# Substitutions in a minibinder against a pteridine pyrophosphokinase

The target is 2-amino-4-hydroxy-6-hydroxymethyldihydropteridine pyrophosphokinase from a Planctomycetota bacterium.

Target sequence: MKIAYIALGSNVGDRGLILRRAIDLLRRRDGIVLRRVSALLETTPVGGPAHQRNYLNGAVEVETTLAPAELLSAMMEIEATLGRDRQAEQRWGPRTCDLDLLLMDDVIMETAELTLPHPRLHLRRFVLEPLAMIAPQAQHPVRFQTVAEILAELKD

Starting binder, the first parent sequence: MMTKEELEEFLKELFLKEAGAKLIKVEEYENYYVFIFEDEDGNTVQIIVEKEDLEDEEFVRENVRRNVEGFKAFKKRKR

Computed backbone of the complex, before any changes:
Amino acid sequence: MKIAYIALGSNVGDRGLILRRAIDLLRRRDGIVLRRVSALLETTPVGGPAHQRNYLNGAVEVETTLAPAELLSAMMEIEATLGRDRQAEQRWGPRTCDLDLLLMDDVIMETAELTLPHPRLHLRRFVLEPLAMIAPQAQHPVRFQTVAEILAELKD
Amino acid sequence: MMTKEELEEFLKELFLKEAGAKLIKVEEYENYYVFIFEDEDGNTVQIIVEKEDLEDEEFVRENVRRNVEGFKAFKKRKR
Repeated sequence: MKIAYIALGSNVGDRGLILRRAIDLLRRRDGIVLRRVSALLETTPVGGPAHQRNYLNGAVEVETTLAPAELLSAMMEIEATLGRDRQAEQRWGPRTCDLDLLLMDDVIMETAELTLPHPRLHLRRFVLEPLAMIAPQAQHPVRFQTVAEILAELKD
Repeated sequence: MMTKEELEEFLKELFLKEAGAKLIKVEEYENYYVFIFEDEDGNTVQIIVEKEDLEDEEFVRENVRRNVEGFKAFKKRKR
């Protein structure tokens, strides 16, 4: 059994509902136990120009018996489920929800479909902020830094 | 065991005191609650609390405190 961290993001439709549905689907999946859920964060600019593409972002900590590839497959099925209404939205195009596997204990791997730790985790403030709420002490097994340390070093 | 009412009071007090944010919406779902807060600058945050976690009051309090700290840090970078 391993601890995994998953980033969630949505910038179309009812973003909050979409992310909460993603969390529900993760919770219901055999082999996944939901442990912690971050707050969901959005930047709401004051008087700024084009903000129609702001994301709502969060992160979850799960316990899982699934192998890394199986967990990724489950996540892709959830994304597909949330996008099943794509025929109504087909001409507007974008995904309704992005799920990214960030860390899975100390697993280090790279395949055509999956890289762990996520290759851009250490560069993404919108991932690191919600992740630090639930797992500030989680170690990046390649960088030998905690999530909190990586976030603190990230340039503004 | 923490009741919904106790949870809501804890959240309201902590977010107001620590982040200057007011509760603007509460939603209840089968397995969890959602609390939406907004500060004076229009920054919002959604706090999700699993109903089964309410059996472990200290766990819930710890998670809420982490959420407040994360929101405070998020707001700080916007100034």

Every structure here, and every verdict on whether binding rises, falls or holds, is computed rather than measured.

## 1. E30->L and F59->Y

The binder's loop residue E30 forms a salt bridge with target R28, and F59, in its third helix, rests against target R36. The predicted call for E30->L with F59->Y: worse.

L30 finds no lasting partner. Y59 keeps the R36 contact and hydrogen-bonds to the target's R35 backbone, but binder N63 loses its hydrogen bond to R36. Either substitution could be responsible.

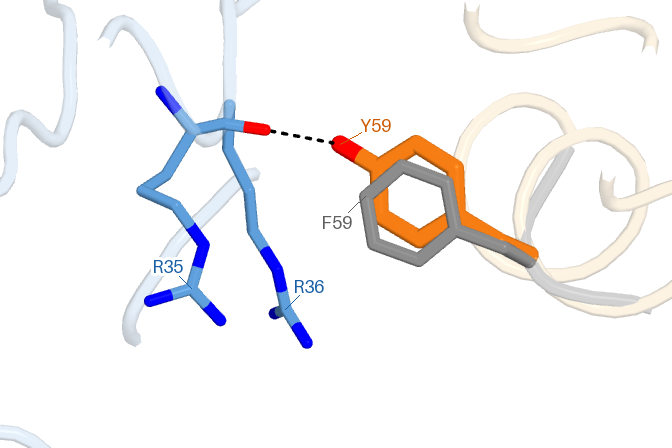
F59->Y beside target R35 and R36, with the old side chain gray, the new one orange and target residues blue. These views use one predicted model apiece and draw its polar contacts as dashes; the text follows the consensus of the predictions, so the two can differ.

## 2. R66->W

Binder R66, in the third helix, lies against target M133 and hydrogen-bonds to the I134 backbone, despite the like charge of target R36 nearby. With R66->W, the binder should bind much less avidly than the parent sequence.

No reliable binding arrangement emerges. A rigid, neutral ring is probably a poor substitute for a flexible, positively charged chain here.

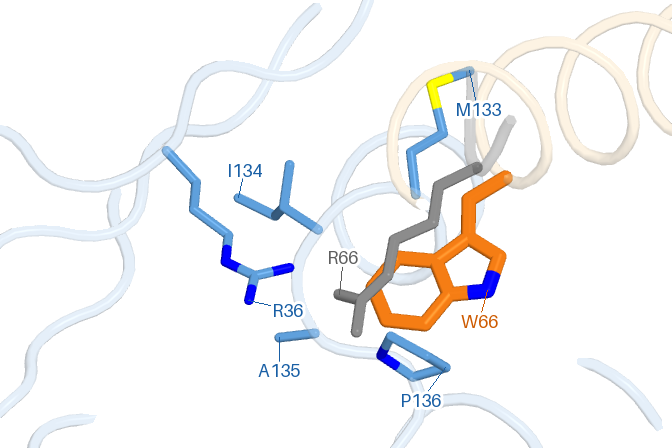
R66->W with target R36 and M133 through P136.

## 3. E27->Q

On the binder's first strand, E27 makes a salt bridge with target R20. E27->Q is expected to leave affinity essentially intact.

Q27 only grazes R20, so the charge pair appears dispensable, perhaps because other binder residues also hold that arginine. The parent sequence keeps E27.

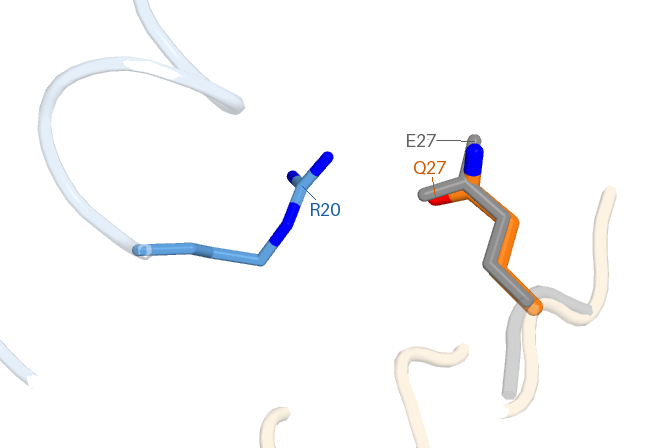
E27->Q beside target R20.

## 4. G42->Y and Q46->V

Both positions lie on the binder's third strand. G42 brushes target T44, while Q46 hydrogen-bonds to target R20 and meets L40 through both packing and a backbone hydrogen bond. The predicted direction of binding for this mutant: sharply downward.

Y42 has no consistent partner. V46 retains the L40 contacts but cannot hydrogen-bond to R20, and binder R77 picks up target D156. The missing bond is a plausible cause, though replacing glycine could also strain the backbone.

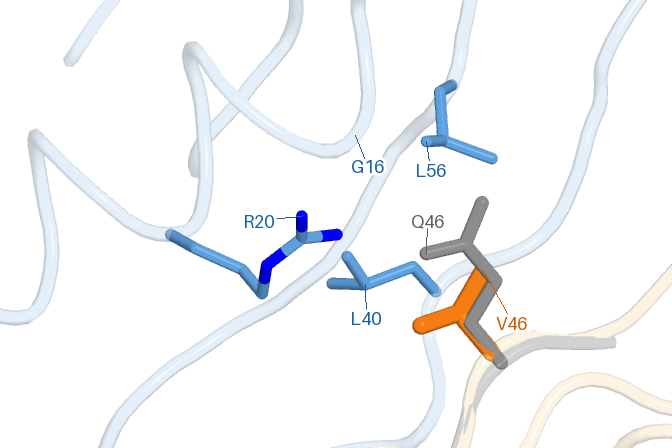
Q46->V among target G16, R20, L40 and L56.

## 5. R66->E

This substitution reverses the charge of binder R66, which contacts target M133 and I134 close to R36. For R66->E, computed binding is far lower.

The mutant cannot be placed on the target with confidence. Glutamate might seem a natural partner for R36, but it is shorter and cannot donate a hydrogen bond to the I134 backbone, which may matter more.

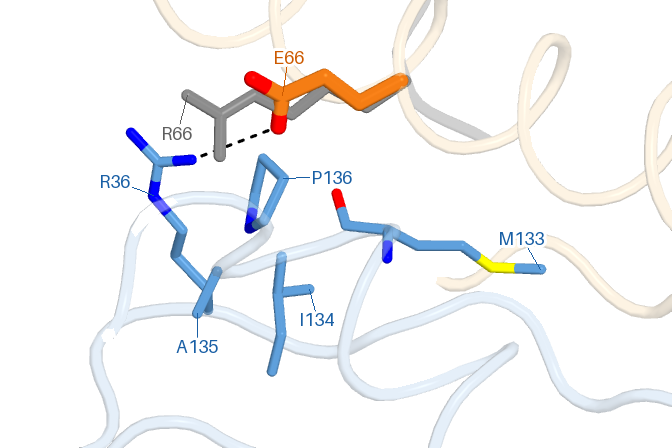
R66->E with target R36 and M133 through P136.

## 6. F59->S

The ring of binder F59 lies against target R36. The predicted call for F59->S: worse.

S59 makes no sustained contact, and two hydrogen bonds disappear, from binder N63 to target R36 and from binder R66 to the target's I134 backbone. The ring probably helps seat this stretch of helix.

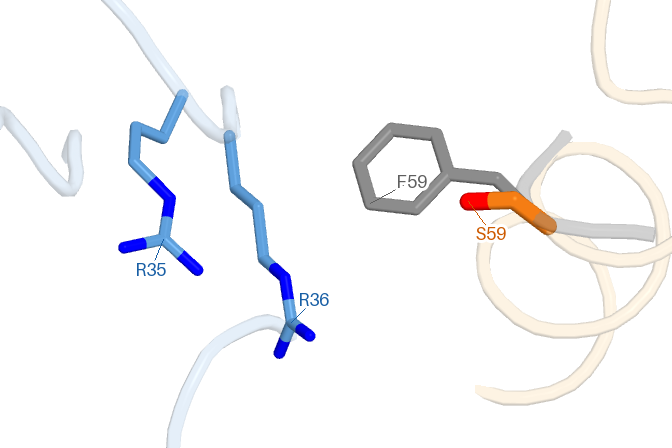
F59->S near target R35 and R36.

## 7. Y29->F and R66->Q

Binder Y29, on the first strand, leans on target R20 and hydrogen-bonds to it, while binder R66 engages target M133 and I134. With Y29->F and R66->Q, the binder should bind less avidly than the parent sequence.

F29 keeps the packing without the hydrogen bond. Q66 only skims target R36, M133 and I134, and binder N63 lets go of R36. This mutant alone cannot apportion the loss.

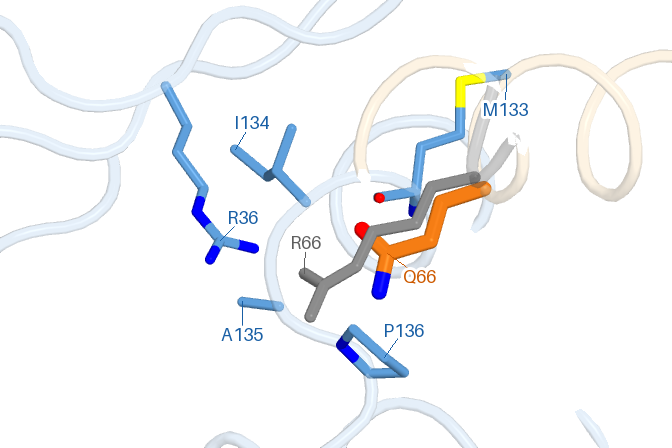
R66->Q with target R36 and M133 through P136.

## 8. R77->E and K78->L

At the end of the binder's third helix, R77 forms a salt bridge with target E129 and lies against the like-charged R125. Binder K78 lightly touches target T43 and T44. R77->E with K78->L is expected to lower affinity greatly.

E77 pairs with R125 instead, and L78 settles against T43. These reasonable-looking contacts do not explain the drop, although an acid near target E129 may be unfavorable.

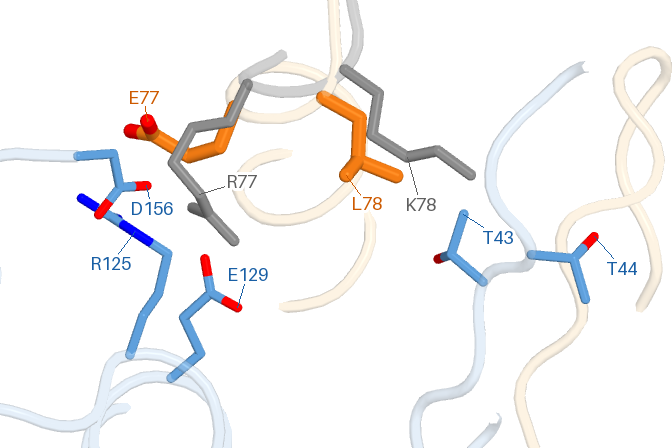
R77->E and K78->L with target T43, T44, R125, E129 and D156.

## 9. Y29->F

Here the only change is removal of the hydroxyl from binder Y29, whose side chain both hydrogen-bonds to and covers target R20. The predicted shift in binding for Y29->F: essentially none.

F29 still covers R20, so the hydroxyl seems optional. This points to R66->Q as the likely liability in mutant 7. The parent sequence keeps Y29.

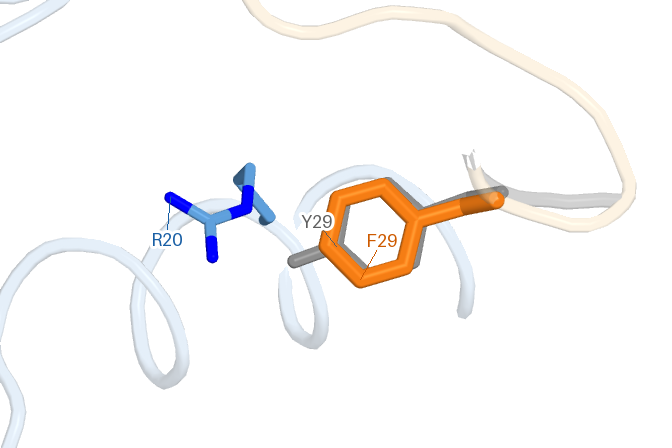
Y29->F beside target R20.

## 10. Q46->A

Binder Q46 hydrogen-bonds to target R20 and sits against L40, backbone bonded to backbone. For Q46->A, modelled binding is much lower.

A46 preserves the L40 contacts but loses the bond to R20. Binder V34 and I48 also lose R20, and binder E30 loses target R28. In this parent sequence, glutamine appears to hold R20 where its neighbors can reach it.

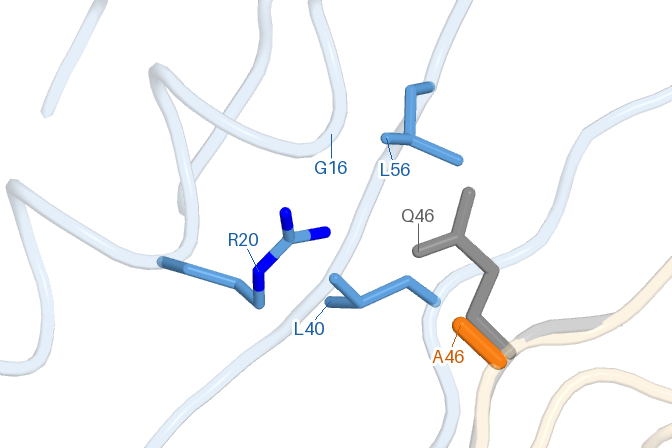
Q46->A among target G16, R20, L40 and L56.

## 11. G70->T

Binder G70, in the third helix, just reaches target M133. The predicted call for G70->T: far worse.

T70 presses against target E129 and M133, but the binder's E30, V34 and N63 lose their contacts with target R28, R20 and R36, respectively. Such scattered losses suggest that the added bulk wedges the binder out of position.

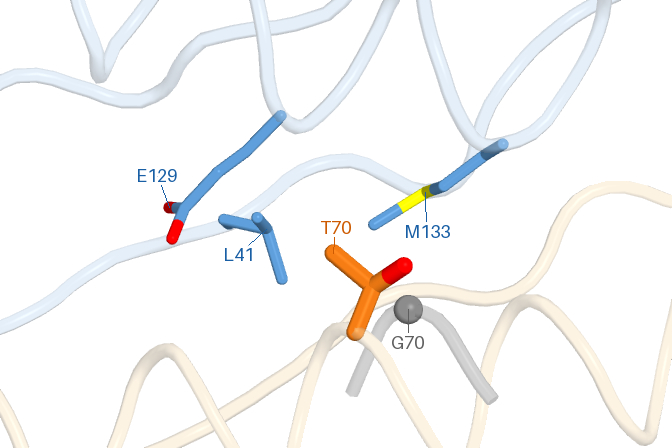
G70->T with target L41, E129 and M133.

## 12. I47->W and R77->D

Binder I47, on the third strand, has marginal contact with target A39, and binder R77 lies against target R125 while pairing with E129. With I47->W and R77->D, the binder should bind far less avidly than the parent sequence.

No dependable complex is predicted. Tryptophan may be too large, or aspartate may be repelled by E129. An acid at 77 also featured in mutant 8, but neither mutant isolates it.

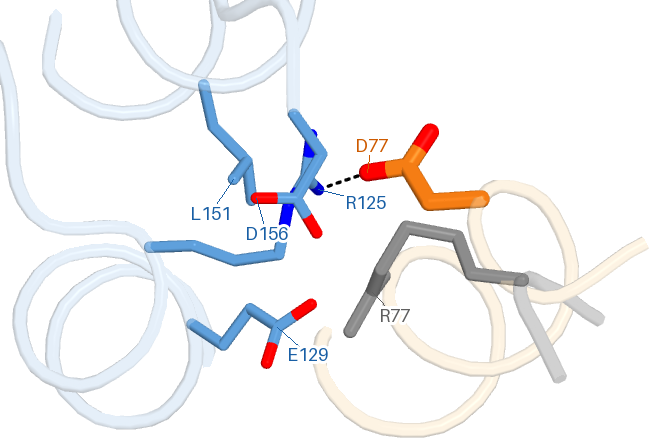
R77->D with target R125, E129, L151 and D156.

## 13. Y32->F and R77->S

On the binder's second strand, Y32 contacts target R20 and R27. Binder R77 bridges to target E129 alongside R125. Y32->F with R77->S is expected to raise affinity.

In this model F32 touches R20 but not R27, and binder I48 loses R20. S77 stays against R125 and hydrogen-bonds to E129. Serine may relieve repulsion from R125 while still engaging E129, but the gain belongs to the pair. Both substitutions enter the parent sequence.

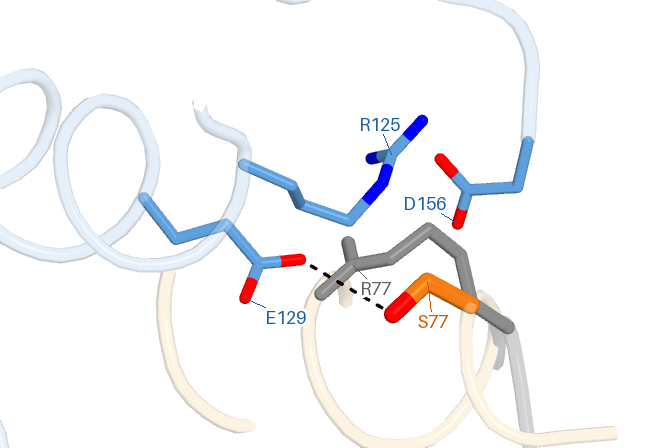
R77->S with target R125, E129 and D156.

## 14. Y29->W and Q46->A

Binder Y29 and Q46 each hydrogen-bond to target R20, with Y29 also lying against it and Q46 against L40. The predicted change in binding for Y29->W with Q46->A: about none.

W29 spreads across target L17, R20, R21 and D24, and A46 retains L40. Binder F32 moves from R20 to D24, and binder I47 and N67 gain contacts with target A39. Binder V45 and S77 lose their packing against target L41 and R125, respectively.

Q46->A alone was very costly in mutant 10, so the broad tryptophan ring may compensate, though the parent sequence has also changed since then. Neither substitution is kept.

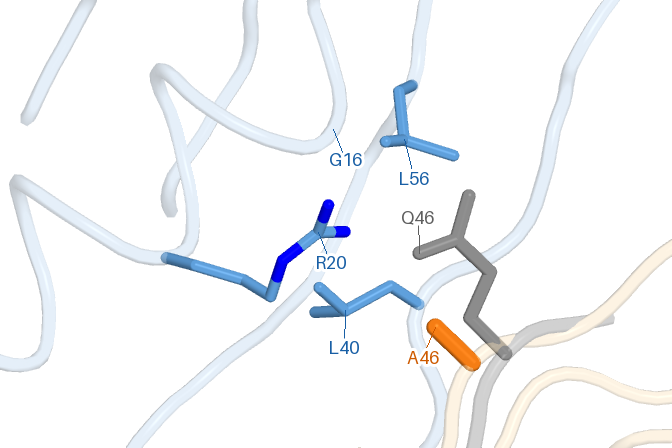
Q46->A among target G16, R20, L40 and L56.

## 15. E52->K

In the binder's second helix, E52 forms a salt bridge with target R27. For E52->K, predicted binding is higher.

K52 merely brushes target L34, and the salt bridge between binder E62 and target R36 also disappears. The contacts do not account for the gain. K52 joins the parent sequence.

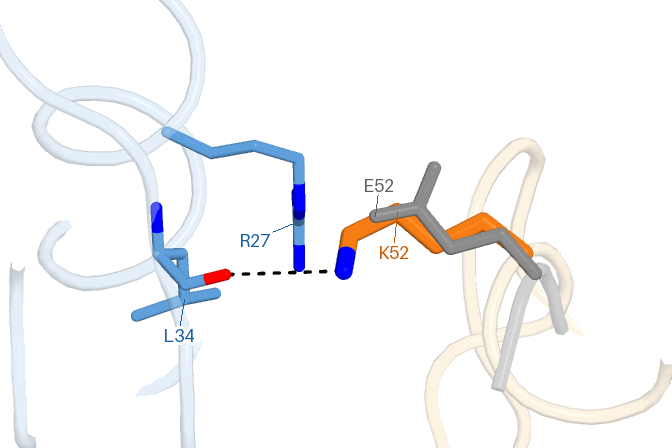
E52->K near target R27 and L34.

## 16. F74->H

Binder F74, in the third helix, rests on target L41, E42 and E129. The predicted call for F74->H: better.

H74 stays against L41 and E129 and adds hydrogen bonds to E129 and the E42 backbone. Histidine probably suits this partly polar site because it offers a flat ring with nitrogens that can hydrogen-bond. H74 is carried forward.

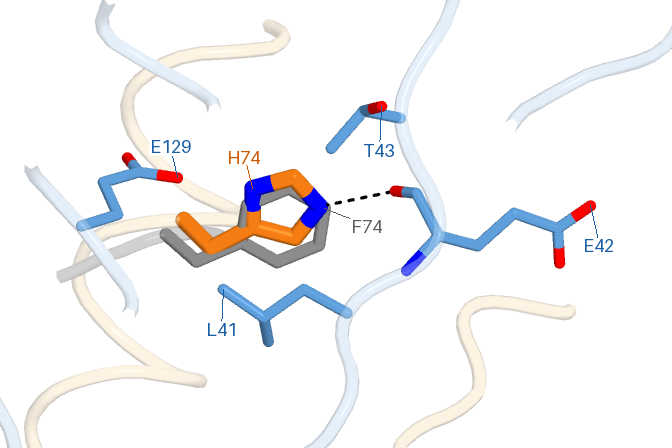
F74->H with target L41, E42, T43 and E129.

## 17. N67->M

Binder N67, also in the third helix, touches target A39. With N67->M, the binder should bind about as avidly as the parent sequence.

M67 keeps A39 and extends to target M133. The position apparently tolerates a longer, nonpolar chain without profiting from it, and N67 stays.

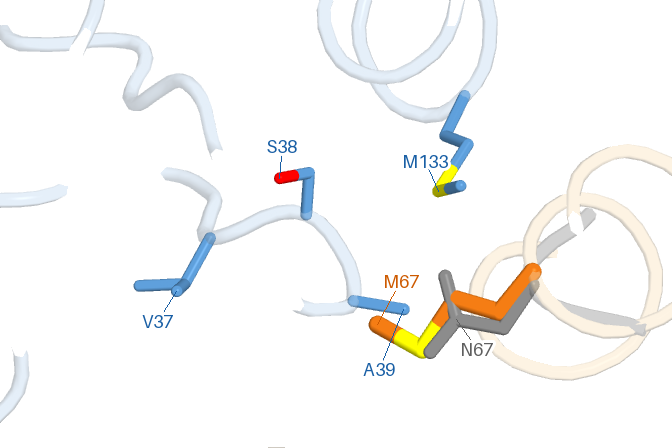
N67->M with target V37, S38, A39 and M133.

## 18. R66->K

Binder R66 now lies against target M133 and P136, hydrogen-bonding to the I134 backbone near R36. R66->K is expected to leave affinity largely unchanged.

K66 retains only the M133 contact, so the I134 bond seems inessential. Set beside tryptophan, glutamate and glutamine, lysine suggests that a long, flexible, positive chain is what counts. The parent sequence keeps R66.

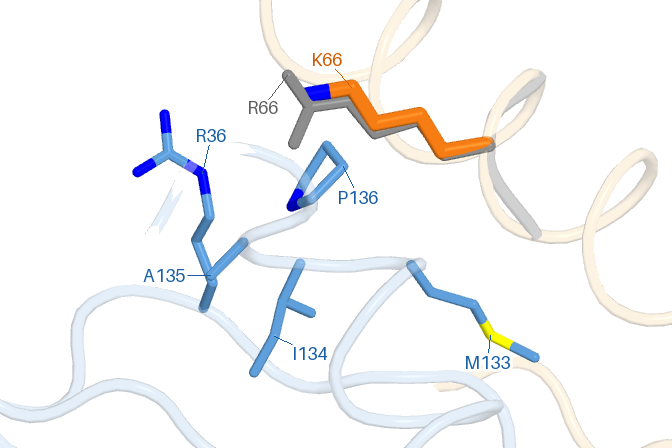
R66->K with target R36 and M133 through P136.

## 19. I47->P

Binder I47 sits at the fringe of target A39. The predicted movement in binding for I47->P: little or none.

P47 fits against A39, and binder V45 regains target L41. Proline often disrupts strands, but this position seems to accommodate its backbone constraint. I47 is retained.

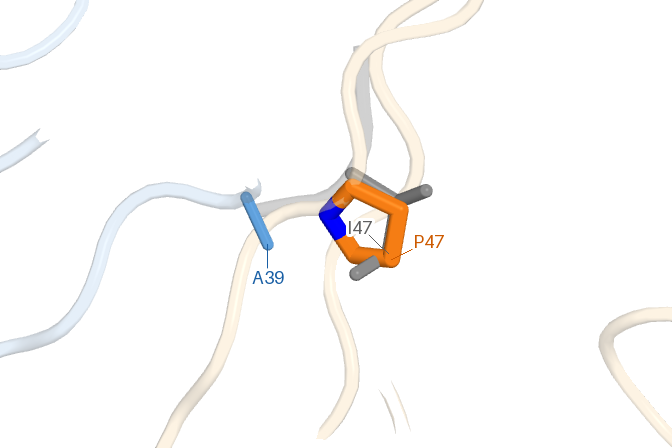
I47->P beside target A39.

## What the predictions favor for this target

The best design is mutant 16, which carries Y32->F, E52->K, F74->H and R77->S. It is predicted to bind far better than the starting binder, with a confidently modelled interface.

Final sequence: MMTKEELEEFLKELFLKEAGAKLIKVEEYENFYVFIFEDEDGNTVQIIVEKKDLEDEEFVRENVRRNVEGFKAHKKSKR

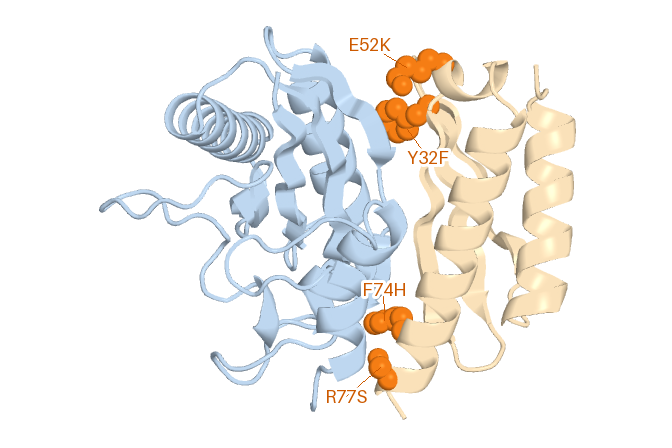
The final complex, with the target pale blue, the binder pale orange and side chains that differ from the start as orange spheres.

On the binder's strands, the predictions favor surrounding target R20 with aromatic rings at 29 and 32, valine at 34 and glutamine at 46, whose backbone also pairs with target L40. The charge at 27 and the hydroxyl at 29 are each dispensable. Giving up Q46 is tolerated only in a later mutant carrying W29. Lysine is preferred to glutamate at 52 in the second helix, for reasons the contacts leave open.

Along the binder's third helix, the predictions favor phenylalanine at 59 against target R36, arginine or lysine at 66 against target M133, and glycine at the close approach at 70. Target E129 is best served by hydrogen-bonding partners: histidine at 74 and serine at 77, the latter tested only together with F32.

The changes to avoid are shrinking binder 59 to serine, removing the positive charge at 66, adding bulk at 70 and, less certainly, placing an acid at 77.